The target is a DUF3830 domain-containing protein from Candidatus Rokubacteria bacterium, and the binder is a minibinder of 86 residues. Every structure and binding effect described here was computed; none was measured in a laboratory.

Target sequence: MPRRIELIFDETDTRAIAELHEEEAPQTCKAMWAALEAPMRAKGIHAMFAGREIMIEMPDANRRFDPTTIPPENQTVTPLPGELMWFYFPDHSEVGFPREIYDFAIIYGRDTRILIPQGWVPGNVFATITQGLPEFARCCERVRTEGLKSFTVRRVT

Starting binder sequence: GEFDEEELRYFANQFQNQAEALEERGLDEEEIIEYLFRMLEDFIYEIEREYPFDEEDEEELLLILREIMGGNEYFDIVIDRYFKRR

Predicted starting complex, target first:
Amino acid sequence: MPRRIELIFDETDTRAIAELHEEEAPQTCKAMWAALEAPMRAKGIHAMFAGREIMIEMPDANRRFDPTTIPPENQTVTPLPGELMWFYFPDHSEVGFPREIYDFAIIYGRDTRILIPQGWVPGNVFATITQGLPEFARCCERVRTEGLKSFTVRRVT
Amino acid sequence: GEFDEEELRYFANQFQNQAEALEERGLDEEEIIEYLFRMLEDFIYEIEREYPFDEEDEEELLLILREIMGGNEYFDIVIDRYFKRR
Repeated sequence: MPRRIELIFDETDTRAIAELHEEEAPQTCKAMWAALEAPMRAKGIHAMFAGREIMIEMPDANRRFDPTTIPPENQTVTPLPGELMWFYFPDHSEVGFPREIYDFAIIYGRDTRILIPQGWVPGNVFATITQGLPEFARCCERVRTEGLKSFTVRRVT
Repeated sequence: GEFDEEELRYFANQFQNQAEALEERGLDEEEIIEYLFRMLEDFIYEIEREYPFDEEDEEELLLILREIMGGNEYFDIVIDRYFKRR
């Protein structure tokens, strides 16, 4: 049975459960599981160009892995609703400016295309929300109109 | 040309939200300004790809964004830098 993680929109305590894609993205799943040894509490910001995407910059406390060891796994530029994605951009790269980026992304709706001015940006799909997506997605929509919101991500044990 | 005001308001909100997020990450003022300047450049680039766009359109766009933000200090610095670079 795949490991599971819980996503929480903190303001309303709205929750979703995602299942890890252990076979398709094993190194990404290993890294994300390690990152969540302690709950990840961070602000999410809505994507500017990609569509229905919440981006969570992973706090230092959760950076318990070497991002350079995670290969391309189960990559797409056109994710599906409910998919969770991992992106890493090195320090002073074209996207990781002015600092490196540990991007934990939540795709909450249809028609997301990871296309930015610099081009298509493929990311690793490492999990899919299997419970609670409709209500959780409505919370994510509020990030688009209301600004930054607090999210908690944690292991389901 | 006529701009999509909903899109401009969304960018203005994102600009302010991103500035707040970068402050929370502990970036200093110059790092924040550099990021936001790039964010503005990227936005202008995407609009130019969709429609004909001259210097007058660019100036109009920036004035509309400034008005929407209602006196954002970061945006004032960013647009001053943008005009000096042209």

The chosen site poses a mixed chemical problem. Near its middle, the target offers a greasy loop residue, M48, beside the strand residues K43, I45 and H46. R144, on a target helix, adds positive charge close by, and L148 adds another nonpolar surface. Further along lie the acidic strand residue E57 and a loop containing F97, P98, R99 and E100. F49, P117 and Q118 form another loop-rich patch. A binder therefore has to cover nonpolar side chains while also finding partners for charges and for exposed backbone. The starting design met this surface with two helices and the short loop between them. Helix 1 carried Y10, F11, Q14, N17, A21, E24 and R25; L27 sat in the loop; helix 2 carried E31, Y35, R38, M39, D42, F43 and Y45. Each design below was compared with the best one so far, called the parent.

The first design carried the change F11L. F11, on helix 1 of the binder, packed against the target's M48. The variant ranked far worse, so the parent kept F11. No reliable placement of the complex emerged, which leaves the new contacts unknown. Leucine is nonpolar too, so the loss may reflect the missing flat aromatic ring.

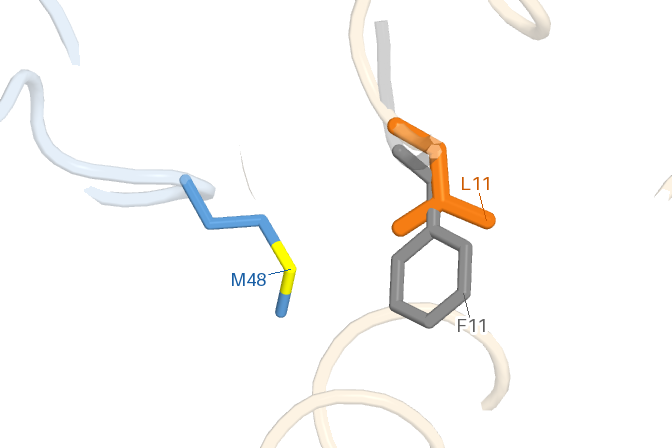
Close-up of F11L near the target's M48, with the old side chain in gray, the new one in orange and the target in blue. In every panel, a dashed line is a polar contact in that particular model; some don't hold up in repeat predictions, and the text doesn't count them.

The second design combined Y35F + R38K + F43R, all on helix 2. In the parent, Y35 packed on the target's P98, R38 hydrogen-bonded through its side chain to the backbone of E94, and F43 packed on M48. Predicted affinity decreased greatly, and none of the three changes was kept. The modelled pose was too uncertain to show which contacts survived. Replacing a nonpolar ring with a charged arginine beside M48 is a plausible problem, but the three changes were made together and the blame cannot be divided.

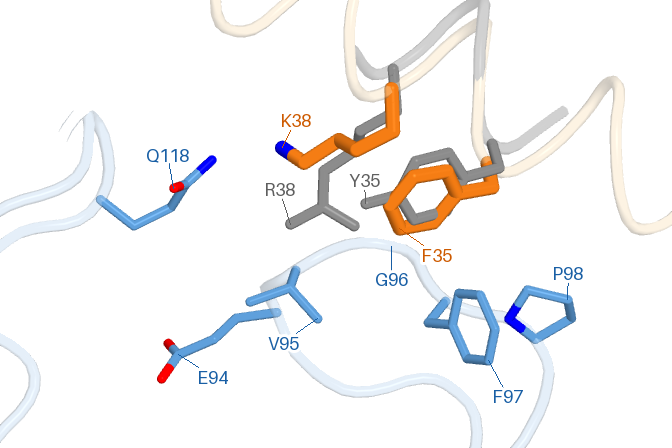
Close-up of R38K and Y35F beside the target's E94, F97 and P98.

Next came Y10M. Y10, on helix 1, hydrogen-bonded to the target's H46 and to the backbone of A47, and it packed on M48 and R144. The design ranked far worse than the parent, which retained Y10. M10 still packed on R144, but its hydrogen bonds and its contact with M48 were gone; the binder's own M39 now packed on M48. Methionine has neither a ring nor a hydroxyl, and losing one or both probably hurt.

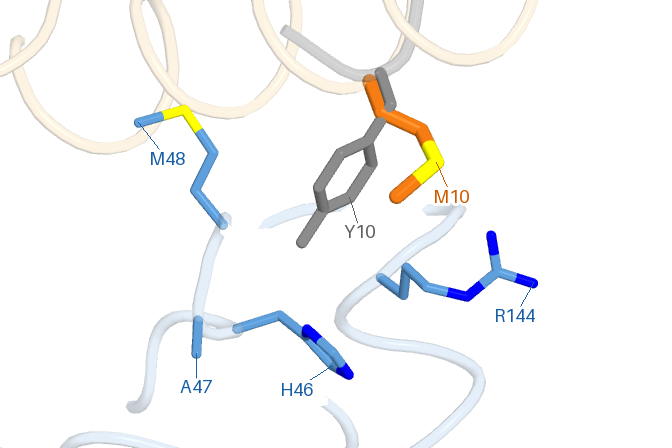
Close-up of Y10M near the target's H46, A47, M48 and R144.

N17Y altered a position further along helix 1, where N17 packed against I45, G147 and L148 of the target. Predicted binding was strongly reduced, and N17 stayed in the parent. The prediction did not settle on a dependable pose, so there are no new contacts to interpret. Tyrosine is much larger than asparagine, and the space here may have been too tight for it.

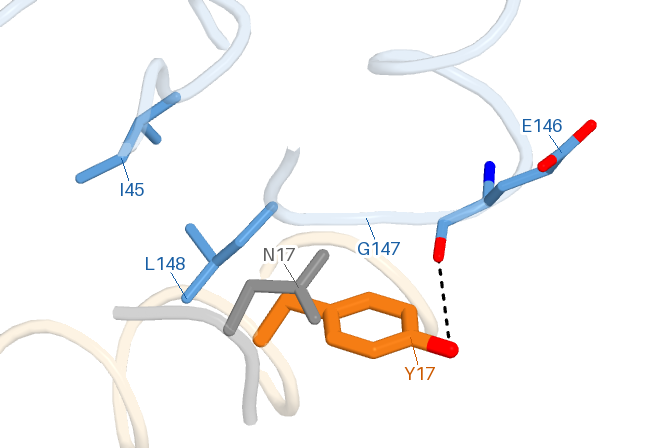
Close-up of N17Y near the target's I45, G147 and L148.

The following design made a small substitution on helix 2, D42N. D42 packed on the target's F49 and P117 and hydrogen-bonded to Q118. The result was a large predicted loss, and the parent kept its aspartate. N42 still packed on F49 and P117, but the hydrogen bond to Q118 was absent. The two side chains are nearly the same size, so the loss of negative charge, and with it a stronger hydrogen-bonding partner, is the likelier cause.

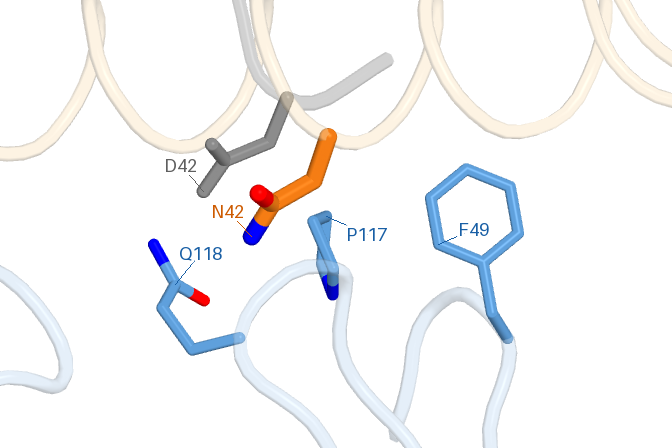
Close-up of D42N near the target's F49, P117 and Q118.

R25K tested the end of helix 1. R25 packed on the target's E57 and formed a salt bridge with it, while lying close to the like charge of R63. This variant ranked far worse, and R25 remained. Its complex could not be placed with confidence. Lysine keeps the positive charge, so charge alone was probably not enough; arginine's broader head group can form more hydrogen bonds.

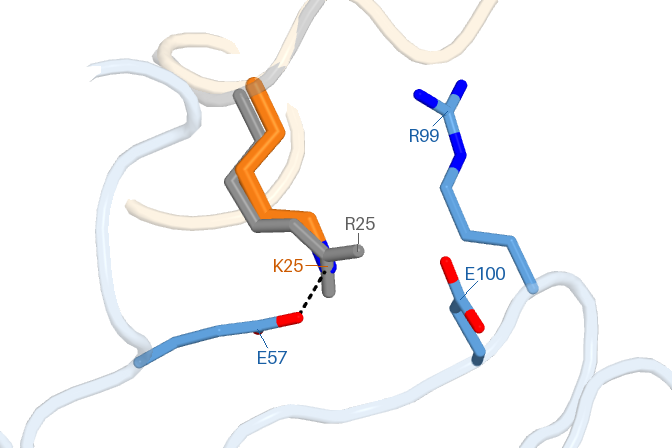
Close-up of R25K near the target's E57, R99 and E100.

In the loop between the helices, L27A shortened a side chain that packed on the target's P98 and R99. Predicted affinity decreased by a wide margin, leaving L27 in the parent. Here too the modelled complex was unreliable, and its contacts cannot be read. Alanine offers far less nonpolar surface than leucine, which may explain the loss.

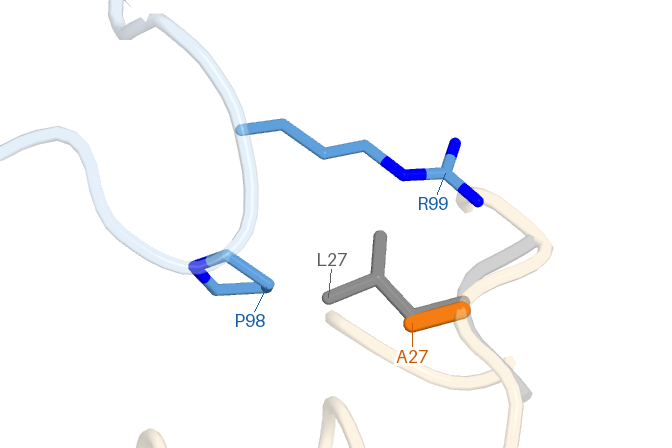
Close-up of L27A near the target's P98 and R99.

Y10F returned to helix 1 and removed only a hydroxyl group. As before, Y10 hydrogen-bonded to H46 and to the backbone of A47, and packed on M48 and R144. This design ranked better, and F10 became part of the parent. Both hydrogen bonds disappeared, while the packing on M48 and R144 remained. A hydroxyl must give up water when it is buried, and avoiding that cost may have outweighed the lost bonds.

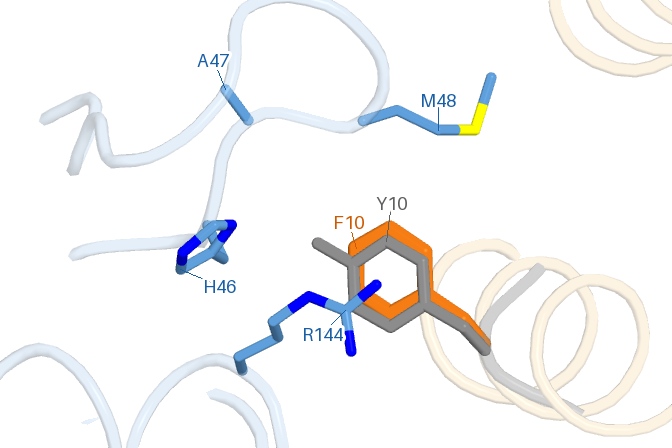
Close-up of Y10F near the target's H46, A47, M48 and R144.

With F10 in place, the next design joined E6D + L27V + E31Y. E6 had no lasting contact with the target. L27 packed on P98 and R99, and E31, on helix 2, packed on P98 and formed a salt bridge with R99. The combination ranked far worse, and none of it was carried forward. No trustworthy pose was available for the variant. Swapping E31 for tyrosine removed a negative charge that had faced R99, a likely handicap, though the shorter V27 may have contributed as well.

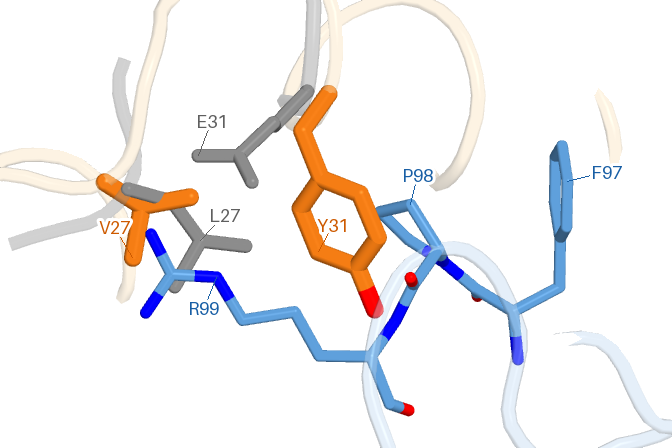
Close-up of E31Y and L27V near the target's F97, P98 and R99, with the variant laid onto the earlier design's pose.

N13V changed a helix 1 residue that had no steady contact with the target. Predicted binding was reduced, and the parent held on to N13. V13 only grazed R144. A nonpolar valine has little to offer a charged arginine, so the new side chain probably brought no useful interaction in return for the polarity it removed.

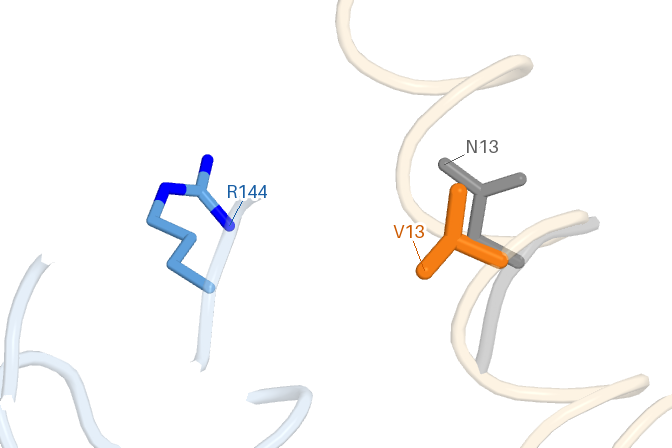
Close-up of N13V near the target's R144.

Q14N shortened another helix 1 side chain. In this parent, Q14 hydrogen-bonded to the backbone of the target's H46. The change ranked worse, so Q14 was retained. Yet N14 kept that hydrogen bond and also packed on M48. The listed contacts do not explain the loss.

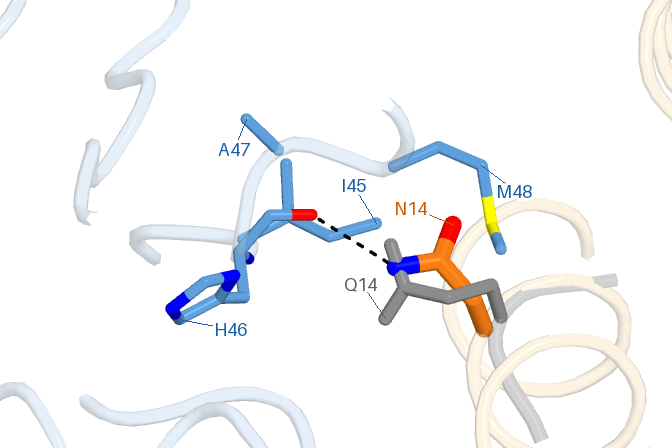
Close-up of Q14N near the target's I45, H46, A47 and M48.

A triple change followed: E6F + Q14E + Y45F. E6 made no steady contact with the target, Q14 hydrogen-bonded to the backbone of H46, and Y45, on helix 2, packed on P117. The design suffered a large predicted loss, and all three original residues stayed. The pose was too doubtful to reveal any replacement contacts. Q14E brought a negative charge to a place where a neutral amide had worked, which may have mattered, but its effect cannot be separated from those of the other two changes.

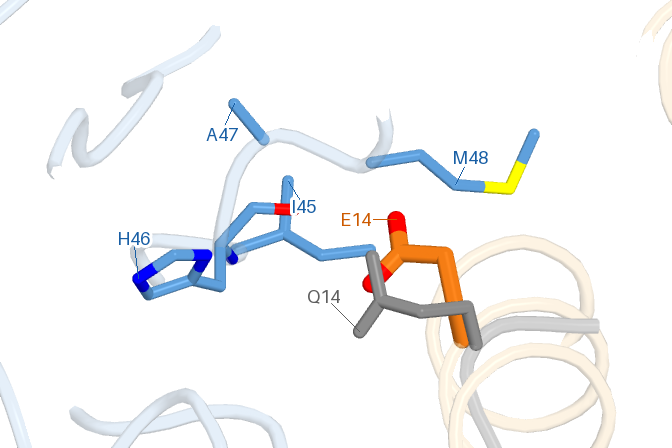
Close-up of Q14E near the target's I45, H46, A47 and M48, with the variant laid onto the earlier design's pose.

On helix 2, M39F replaced a flexible nonpolar side chain with an aromatic one. M39 packed on the target's M48. Predicted affinity increased, and F39 entered the parent beside F10. F39 still packed on M48, and N17 gained a contact with I45. A phenyl ring probably gives the methionine a broader, stiffer nonpolar face to rest against.

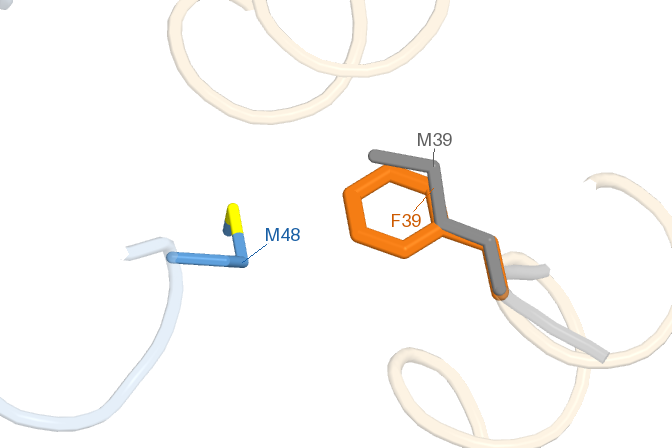
Close-up of M39F near the target's M48.

F10H revisited helix 1, where F10 now packed on M48 and R144 without hydrogen bonds. The design ranked worse than the parent, and F10 was kept. H10 packed on the same two target residues, and N17 gained a contact with G147. Histidine is aromatic but more polar than phenylalanine, so it is probably less at ease against M48.

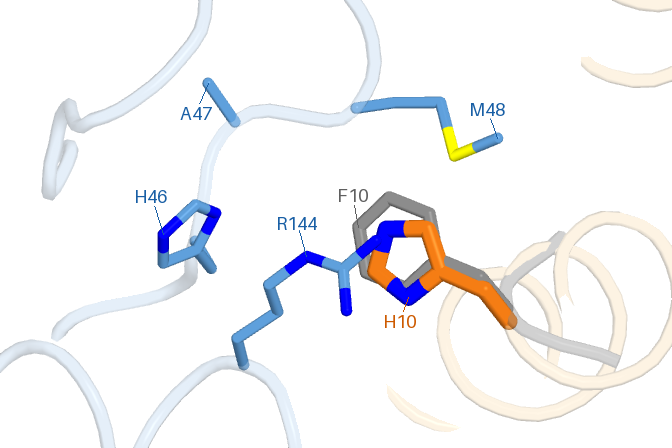
Close-up of F10H near the target's H46, A47, M48 and R144.

The next design brought together A21L + E24D + Y35F. On helix 1, A21 packed on L148 and E24 formed a salt bridge with K43; on helix 2, Y35 packed on P98. This set gave a predicted gain, and all three changes passed into the parent. L21 now packed on K43 and I45 as well as L148. D24 preserved the salt bridge with K43, F35 still packed on P98, and E20 gained a salt bridge of its own with K43. Leucine's larger nonpolar surface is an attractive explanation, but the improvement belongs to the set, not to any one member.

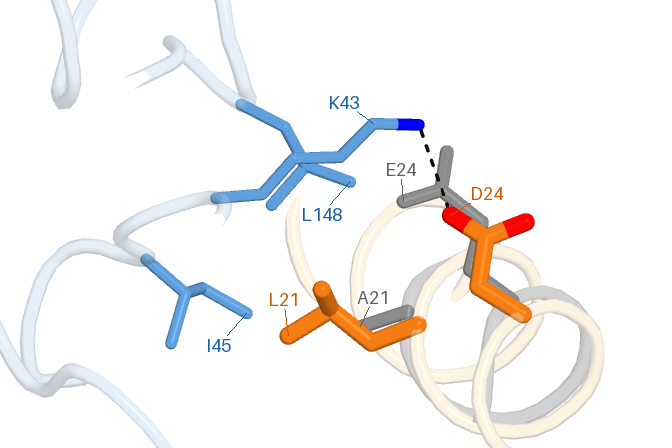
Close-up of A21L and E24D near the target's K43, I45 and L148.

Q14N was then tried in this new setting. Q14 hydrogen-bonded to the backbone of H46 and now also packed on M48. Predicted binding was essentially unchanged, and the parent went on with Q14. N14 made the same two contacts, while F10 gained packing on H46 and F39 gained packing on F49. Both side chains are neutral amides, which fits the similar result here. Why the same change ranked worse in the earlier parent remains unclear.

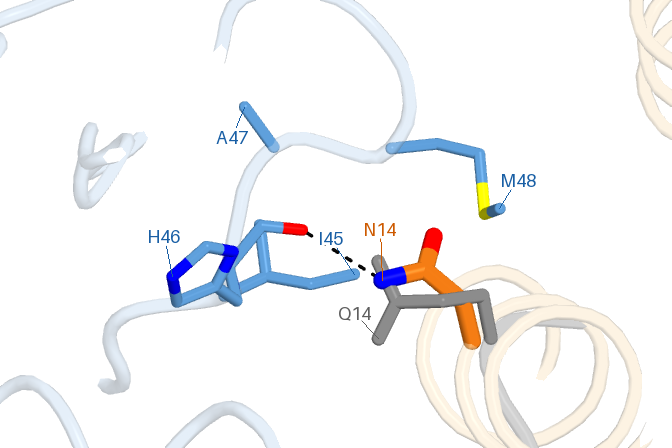
Close-up of Q14N in the later parent, near the target's I45, H46, A47 and M48.

R25H tested the end of helix 1 once more. In this parent, R25 packed on E57, formed a salt bridge with it and hydrogen-bonded to the backbone of E100, still close to the like-charged R63. The variant ranked far worse, and R25 stayed. H25 packed on E57 but made neither the salt bridge nor the hydrogen bond, and L21 lost its contact with K43. Histidine is mostly uncharged near neutral pH, so it was probably a poor match for the acidic E57.

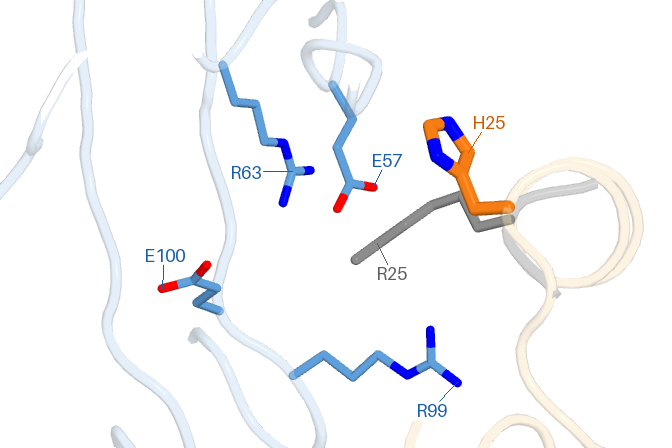
Close-up of R25H near the target's E57, R63, R99 and E100.

E6D, already seen within a triple change, was now made alone. E6 had no steady contact with the target. The variant ranked about the same as the parent, which was left as it was. D6 did not touch the target steadily either, and L21 lost its packing on K43 and L148. The swap kept the negative charge at a position away from the interface, in line with the small effect.

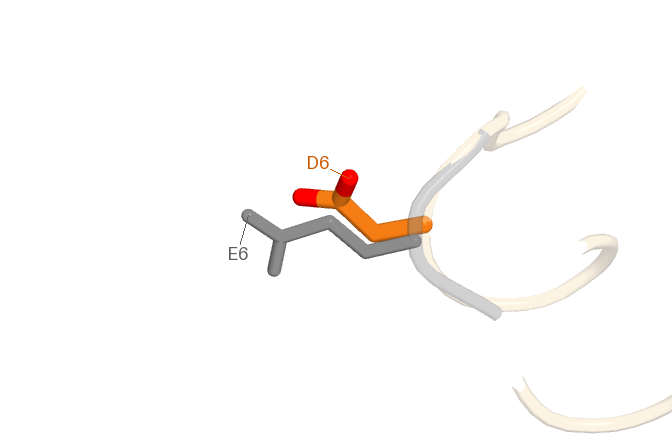
Close-up of E6D, with no target residue close enough to be drawn.

The overall best was therefore the parent carrying Y10F + M39F + A21L + E24D + Y35F. It ranked far better than the starting design, and its interface was predicted with confidence.

Final binder sequence: GEFDEEELRFFANQFQNQAELLEDRGLDEEEIIEFLFRFLEDFIYEIEREYPFDEEDEEELLLILREIMGGNEYFDIVIDRYFKRR

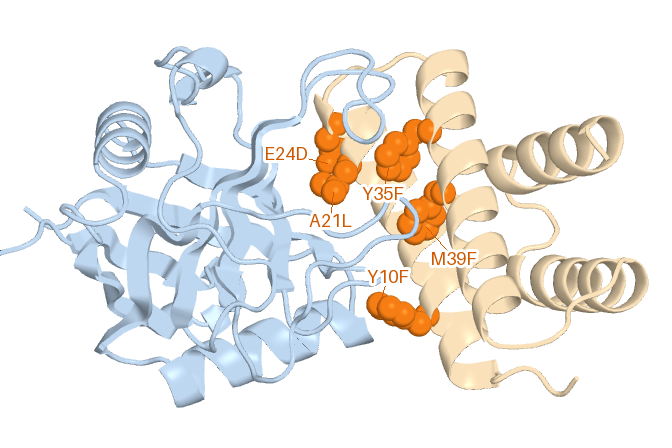
The whole final complex, with the target in pale blue, the binder in pale orange and the side chains that differ from the start as orange spheres.

For this target, the predictions favored an aromatic, nonpolar cluster around M48. Binder position 10 did best with phenylalanine: tyrosine ranked below it, histidine lost ground despite similar packing, and methionine fared badly in the earlier parent. Phenylalanine was also favored over leucine at position 11 and over methionine at position 39. F43 packed on M48 too, but its replacement by arginine was tested only alongside other changes.

Beside this cluster, a leucine at position 21 covered K43, I45 and L148, and acids at positions 20 and 24 faced K43. Those features arrived with a successful triple change, so their separate worth is unproven. The same caution applies to phenylalanine at position 35, against P98. N17 was preferred to a bulky tyrosine.

The charged positions were demanding. Position 25 called for arginine opposite E57, since neither lysine nor histidine was an adequate substitute. Position 42 called for aspartate near Q118, even though asparagine kept the nonpolar packing. E31 paired with R99, but its replacement was tested only in a group. In the loop, L27 was clearly favored over alanine.

Position 14 suited a neutral amide that reached the backbone of H46; asparagine's standing there depended on the parent. Away from the interface, position 6 accepted either acid. Overall, the predictions advise against trimming nonpolar side chains that cover P98, crowding the I45 and L148 region with a large ring at position 17, or giving up the charges that face E57 and Q118.